Fitting a minibinder to a DUF627 protein

How can a small protein cover exposed leucine, isoleucine and aromatic side chains while also accommodating the charged groups among them? That is the problem posed by this largely helical site on a DUF627 domain-containing protein from Morella rubra. All structures and binding outcomes here are computed predictions, and none comes from an experiment.

Target sequence: MLECNRALAALQRGNHTKALKLIKESISRHSSDNISNHGSAILHRALGDIHFKTAALIVDSNTKCKHLNHAAEAARQALAFSKKSIPLALFHAKVLFELAAIHDDNKGYQEVIQECERALMIEDPTDPIKDSIFEEDIIRRTHRSFDPRISD

Starting binder sequence: LELIIKKALKAVKGAKSHEELRKIVKAALREHDAEAEREGLTKEETNRGRAEIFIALDKQFLKQ

The two are predicted to dock like this:
Amino acid sequence: MLECNRALAALQRGNHTKALKLIKESISRHSSDNISNHGSAILHRALGDIHFKTAALIVDSNTKCKHLNHAAEAARQALAFSKKSIPLALFHAKVLFELAAIHDDNKGYQEVIQECERALMIEDPTDPIKDSIFEEDIIRRTHRSFDPRISD
Amino acid sequence: LELIIKKALKAVKGAKSHEELRKIVKAALREHDAEAEREGLTKEETNRGRAEIFIALDKQFLKQ
Repeated sequence: MLECNRALAALQRGNHTKALKLIKESISRHSSDNISNHGSAILHRALGDIHFKTAALIVDSNTKCKHLNHAAEAARQALAFSKKSIPLALFHAKVLFELAAIHDDNKGYQEVIQECERALMIEDPTDPIKDSIFEEDIIRRTHRSFDPRISD
Repeated sequence: LELIIKKALKAVKGAKSHEELRKIVKAALREHDAEAEREGLTKEETNRGRAEIFIALDKQFLKQ
């Protein structure tokens, strides 16, 4: 059972506010329950994805950075529940890269390199199913809905 | 840097193991560092290029 499916569906429809509300409700509901570390990692990854995609639509640097910082925090939380996930580590690195690019900051780029190197050295990685869920959603959106001249 | 990334992307399509992927990434990083030194790039510019190499190749890590 994927608690994040409703939130990700809202995100796919472009309703970032609803997606954010739904995922926060799911996280709150499961923070006091007997949910697996795996399930908690998925919920925080979904929160991170929503913020990351929201940041992509924002032109104002300060607002963009607020969402990217939230995405990075969500990625760190997800990694706290699933430290050996290569896809979570790479998502975290991608968020850090966007932050570093805005600040043009060597320390930021060093953090990206360190996270990518850590991900490259992971043995016996976990959570491949969760990553195929997010990857499948991105592929479906890119392939089927990506025509800027057709409003559908 | 763009040429280095393009060559690495072609090479990773043939990679069959995580170890082969690591070797291709390390080779791209070495080529970038050598070019950065010849061109007199700053530390910031060199590290930006390294990060770009990792990010450009990240999807191949997921397919292993």

The binder has 64 residues, so every higher residue number below belongs to the target. Its third helix lies across target Leu90, Phe97 and Ile113, and its second helix reaches Leu120. Each variant is made from, and compared with, the working design, meaning the best one so far.

What happens on changing binder Asn47 to Ile and Phe54 to Thr? Asn47 hydrogen-bonds to target Asn106 and touches Ile113, while Phe54 rests against Ile113, Cys116 and Glu117.

Prediction: The pair is expected to hurt, so the starting design stays. The variant cannot be placed reliably on the target, but losing both a hydrogen-bonding amide and a large nonpolar ring is a plausible cause.

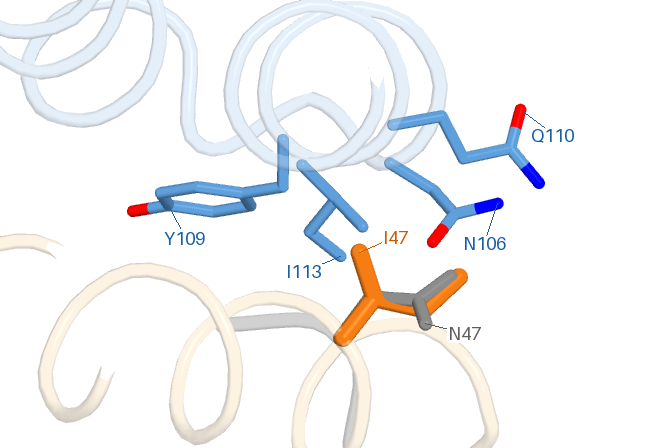
Asn47 to Ile, overlaid on the earlier pose, with the old side chain gray, the new one orange, and target Asn106, Tyr109, Gln110 and Ile113 blue. These views use one predicted model apiece and draw its polar contacts as dashes; the text counts only contacts that most of the models share.

What about His18 to Arg with Glu52 to Met? His18 touches target Leu120 and hydrogen-bonds to its backbone, and Glu52 lies against Phe97.

Prediction: Predicted affinity increases greatly, and this becomes the working design. Arg18 bonds to the backbone of Ala119, Leu120 and Ile122, and binder Arg22 gains a salt bridge to Glu123. Met52 still meets Phe97, and probably suits its ring better than a carboxylate does, though the two mutations are not tested separately.

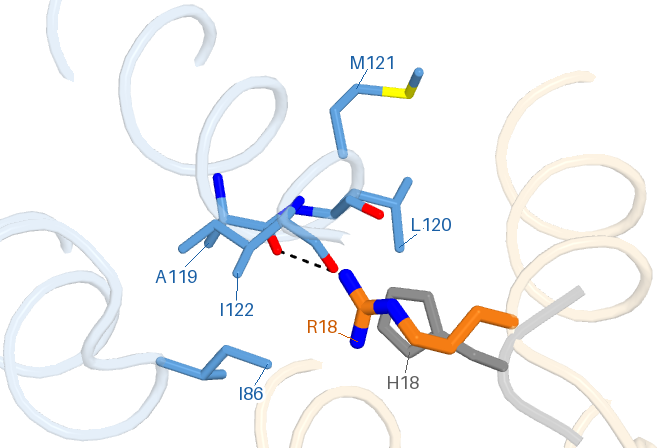
His18 to Arg beside target Ala119, Leu120 and Ile122.

How do Arg22 to Met, Glu44 to Gln and Asn47 to Asp fare? Arg22 bonds to the target's Leu120 backbone, touches Leu120 and Met121, and pairs with Glu123. Glu44 touches Asn106, and Asn47 spans Asn106 and Ile113.

Prediction: Together they decrease predicted affinity and are dropped. Gln44 gains hydrogen bonding to Asp104, but Met22 only touches Leu120 and Asp47 only Gln110. Binder Leu21 and Val25 also leave Leu120. The losses at both ends of the site may outweigh the gain.

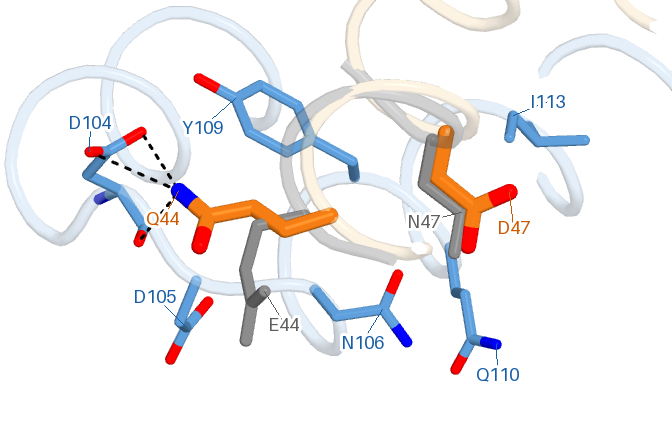
Glu44 to Gln and Asn47 to Asp near target Asp104, Asn106 and Gln110.

What follows from Arg22 to Gln with Leu62 to Ala? Arg22 engages target Leu120, Met121 and Glu123, while Leu62, at the end of the third helix, contacts Ile86, Pro87, Leu90 and Asp131.

Prediction: This variant is expected to hurt badly and is set aside. Gln22 keeps the backbone bond but lacks the salt bridge, Ala62 only grazes Leu90, and Leu21 and Val25 again lose Leu120. Thinner nonpolar coverage is a likely contributor.

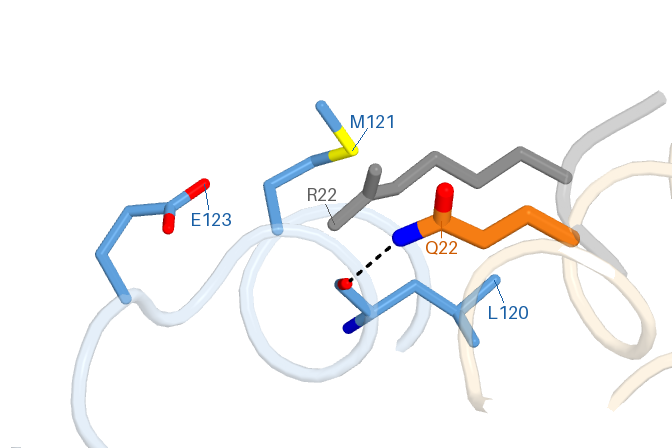
Arg22 to Gln with target Leu120, Met121 and Glu123.

What is the effect of Arg18 to His, Glu44 to Arg and Arg50 to Lys? Arg18 bonds to the target backbone around Leu120, Glu44 touches Asn106, and Arg50 leans on Ile113.

Prediction: The combination is expected to help, and all three mutations are carried forward. Arg44 forms a salt bridge with Asp104 and contacts Asp105, Asn106 and Tyr109. His18 bonds to Leu120, and Lys50 stays on Ile113. Removing a negative charge near the target's aspartates may explain the gain, and Arg18 appears dispensable.

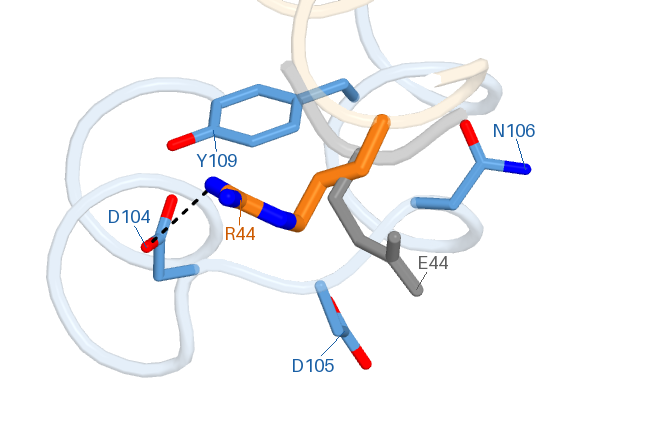
Glu44 to Arg among target Asp104, Asp105, Asn106 and Tyr109.

How does the site take two aromatic mutations, Arg22 to Trp and Met52 to Phe? Arg22 reaches target Leu120, Met121 and Glu123, and Met52 sits on Phe97.

Prediction: Predicted affinity decreases, and neither is kept. Phe52 still meets Phe97, but Trp22 merely touches Leu120, without the backbone bond or salt bridge. Those lost polar links, or the added bulk, could be responsible.

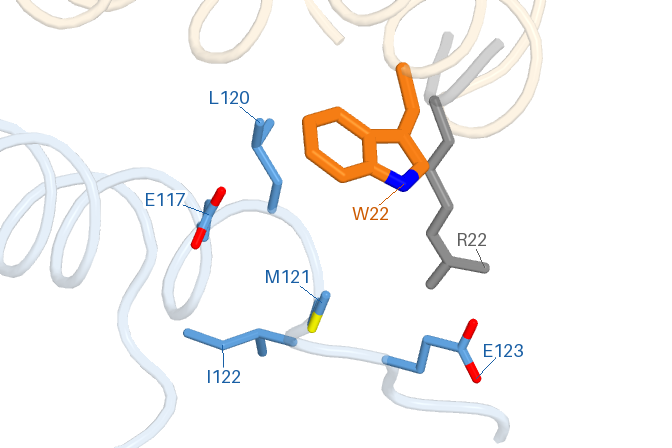
Arg22 to Trp near target Leu120, Met121 and Glu123.

What comes of Arg44 to Thr with Lys59 to Glu? Arg44 pairs with target Asp104 and touches Asp105, Asn106 and Tyr109, whereas Lys59 has no stable partner on the target.

Prediction: An increase in predicted affinity makes this the working design. Glu59 touches Leu90 and forms a salt bridge with Lys94, plausibly turning repulsion into attraction. Thr44 stays against Asp104, Asn106 and Tyr109, and binder Arg48 takes over the salt bridge to Asp104. Either mutation may contribute.

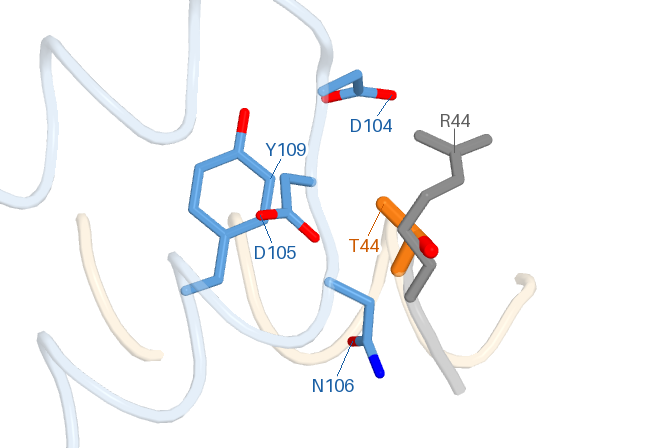
Arg44 to Thr beside target Asp104, Asn106 and Tyr109.

What do Arg48 to Lys and Ala51 to Ser do? Arg48 lies along target Phe97 and Tyr109 and pairs with Asp104, and Ala51 nestles against Phe97 and Val112.

Prediction: Predicted affinity is about the same, so the working design stands. Lys48 keeps the aromatic contacts without the salt bridge. Ser51 retains alanine's neighbours and adds a hydrogen bond to the Tyr109 backbone, which may just repay the cost of burying a hydroxyl.

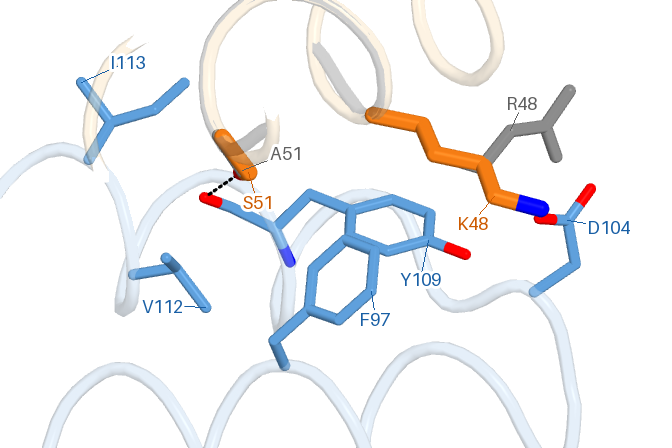
Ala51 to Ser and Arg48 to Lys near target Phe97, Tyr109 and Val112, with the old binder overlaid on the new pose.

What if Arg48 to Lys comes with Lys7 to Arg? Arg48 contacts target Phe97, Asp104 and Tyr109, while Lys7, in the first helix, makes no lasting target contact.

Prediction: No real change is expected, and the variant is not adopted. Arg7 stays clear of the target, and Lys48 again gives up only the Asp104 salt bridge, suggesting that this bridge adds little.

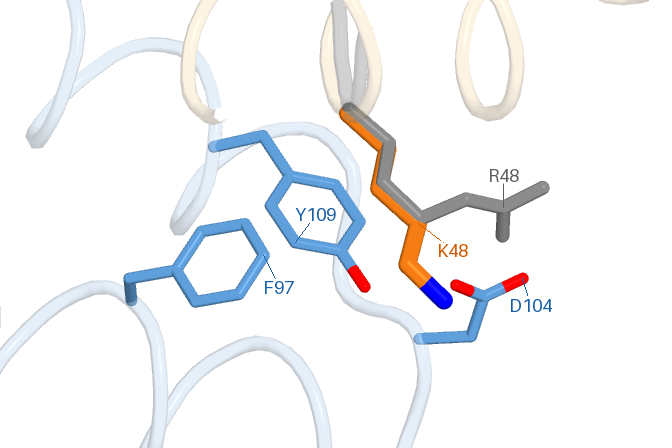
Arg48 to Lys with target Phe97, Asp104 and Tyr109.

And Arg48 to Lys with Phe54 to Ile? Arg48 has those same partners, and Phe54 covers target Ile113, Cys116 and Glu117.

Prediction: Predicted affinity holds roughly level, leaving the working design in place. Lys48 behaves as before, and Ile54 touches only Cys116. A smaller nonpolar side chain seems sufficient here.

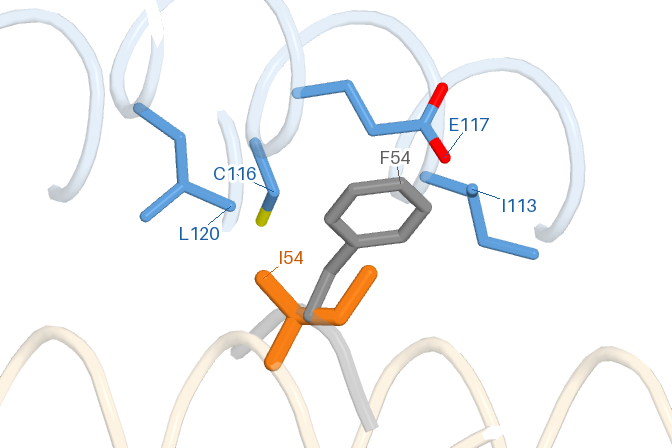
Phe54 to Ile near target Ile113, Cys116 and Glu117.

How do Asn47 to Ser and Ile55 to Phe compare? Asn47 bonds to target Asn106 and touches Ile113, and Ile55 fits among Lys94, Phe97 and Val112.

Prediction: They are expected to hurt and are discarded. Ser47 bonds to Asn106 and Gln110 but leaves Ile113, and Phe55 additionally reaches Ala93 and Cys116. The salt bridges of binder Arg48 and Glu59 disappear, however, so the larger ring may disturb its neighbours.

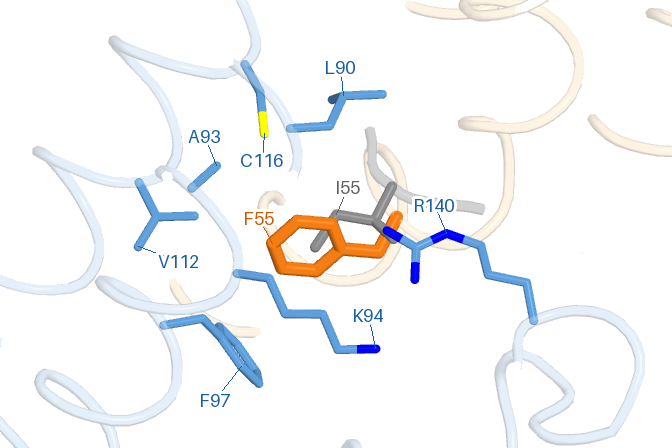
Ile55 to Phe among target Ala93, Lys94, Phe97 and Val112, with the old binder overlaid on the new pose.

What about Lys43 to Ser with Arg48 to Ile? Lys43 only brushes target Asn106, while Arg48 meets Phe97, Asp104 and Tyr109.

Prediction: The expected effect is roughly neutral, and neither mutation is retained. Ser43 hydrogen-bonds to Asn106, and Ile48 keeps only Tyr109. The new bond may offset the losses, or position 48 may simply be tolerant.

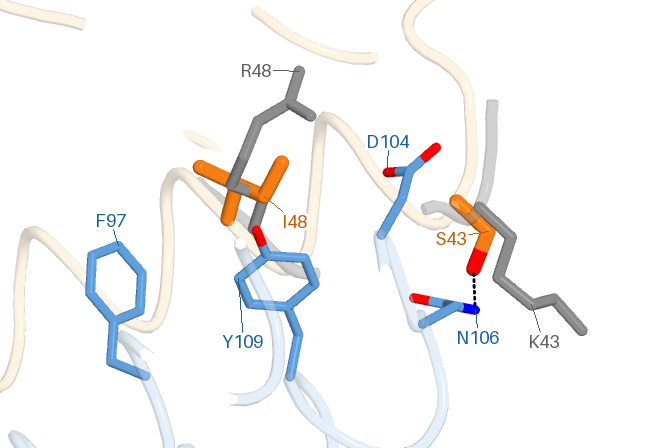
Arg48 to Ile and Lys43 to Ser near target Phe97, Asp104, Asn106 and Tyr109.

What happens with His18 to Asp and Met52 to Glu? In the working design, His18 makes only glancing contact with target Ile86, and Met52 rests on Phe97.

Prediction: Predicted affinity decreases, so both are left behind. Asp18 has no stable contact, Glu52 remains against Phe97, and binder Glu59 loses Leu90 and Lys94. This fits a preference for methionine over glutamate at 52, although position 18 again changes alongside it.

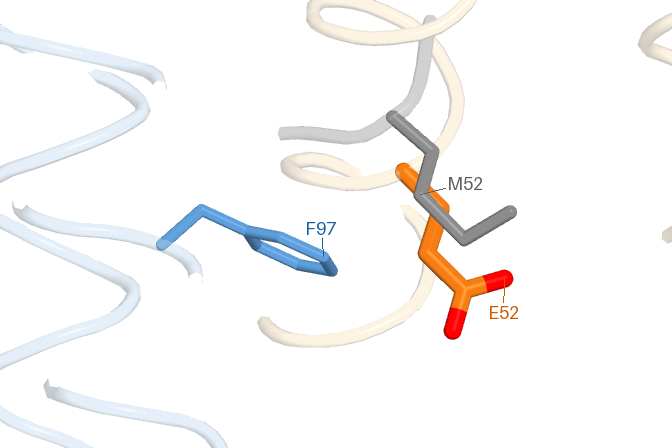
Met52 to Glu beside target Phe97.

How does the binder respond to Ala51 to Val and Leu62 to Lys? Ala51 sits against target Phe97 and Val112, and Leu62 covers Ile86, Pro87 and Leu90.

Prediction: These mutations are expected to hurt and are not kept. Val51 also reaches Tyr109 and Ile113, but the binder shifts, and its Arg48 and Met52 lose Phe97. Lys62 ends up near the similarly charged Lys94. Crowding and repulsion are both plausible causes.

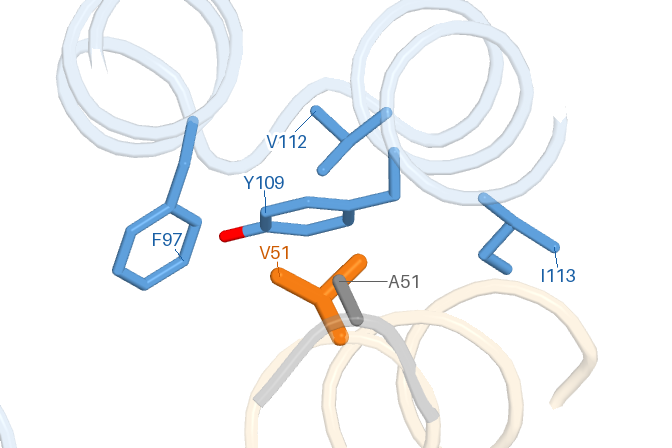
Ala51 to Val among target Phe97, Tyr109, Val112 and Ile113.

What results from Leu21 to Met with Phe54 to Leu? Leu21 touches target Leu120, and Phe54 lies over Ile113, Cys116 and Glu117.

Prediction: Predicted affinity scarcely moves, and the working design remains. Met21 keeps Leu120, and Leu54 keeps Ile113 and Cys116, probably preserving enough nonpolar contact. The Arg48 salt bridge is lost without evident cost.

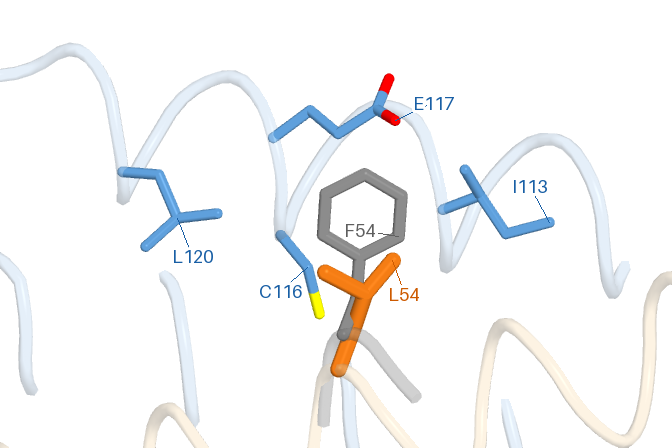
Phe54 to Leu beside target Ile113, Cys116 and Glu117.

What do Thr44 to Leu, Ile55 to Tyr and Glu59 to Tyr bring? Thr44 touches target Asp104, Asn106 and Tyr109. Ile55 meets Lys94, Phe97 and Val112, and Glu59 touches Leu90 and pairs with Lys94.

Prediction: The set decreases predicted affinity and is dropped. Leu44 keeps the same neighbours, but the binder moves. Tyr55 leaves Val112, reaches Phe146 and bonds to Glu98, while Tyr59 finds no steady partner. Bulk at 55 and the missing Lys94 salt bridge may both matter.

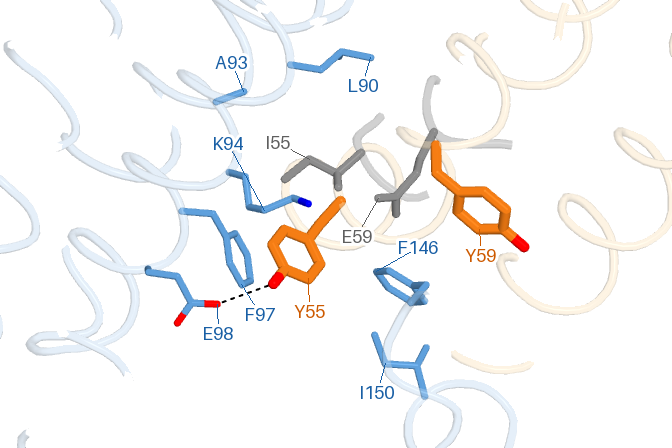
Ile55 to Tyr and Glu59 to Tyr near target Lys94, Phe97, Glu98 and Phe146.

The best design overall carries Glu44 to Thr, Arg50 to Lys, Glu52 to Met and Lys59 to Glu, with His18 restored. Its predicted affinity is far above the starting binder's, and its interface is modelled with confidence.

Final binder sequence: LELIIKKALKAVKGAKSHEELRKIVKAALREHDAEAEREGLTKTETNRGKAMIFIALDEQFLKQ

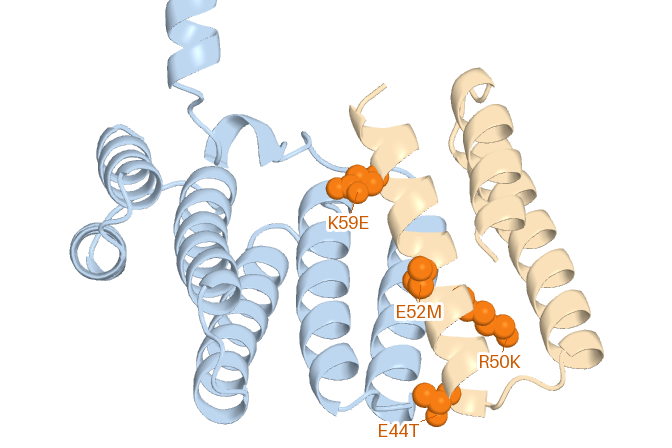
The final complex, with the target pale blue, the binder pale orange, and side chains that differ from the start as orange spheres.

What does this target want from a binder? The predictions favor a nonpolar stripe along the third helix: a small residue at 51 against target Phe97 and Val112, methionine at 52 on Phe97, isoleucine at 55, and leucine at 62 over Ile86, Pro87 and Leu90. Position 54 accepts phenylalanine, leucine or isoleucine.

Around that stripe, they favor binder Glu59 facing target Lys94, Asn47 bonding to Asn106, and threonine or arginine at 44 beside Asp104. On the second helix, Arg22 bonds to the target backbone while Leu21 and Val25 cover Leu120. Position 48 is forgiving, and its salt bridge appears optional.

The predictions disfavor aromatic rings at 55, valine at 51, alanine or lysine at 62, glutamate at 44 or 52, and replacement of Arg22 or Asn47. Because every variant combines mutations, each of these preferences remains an inference.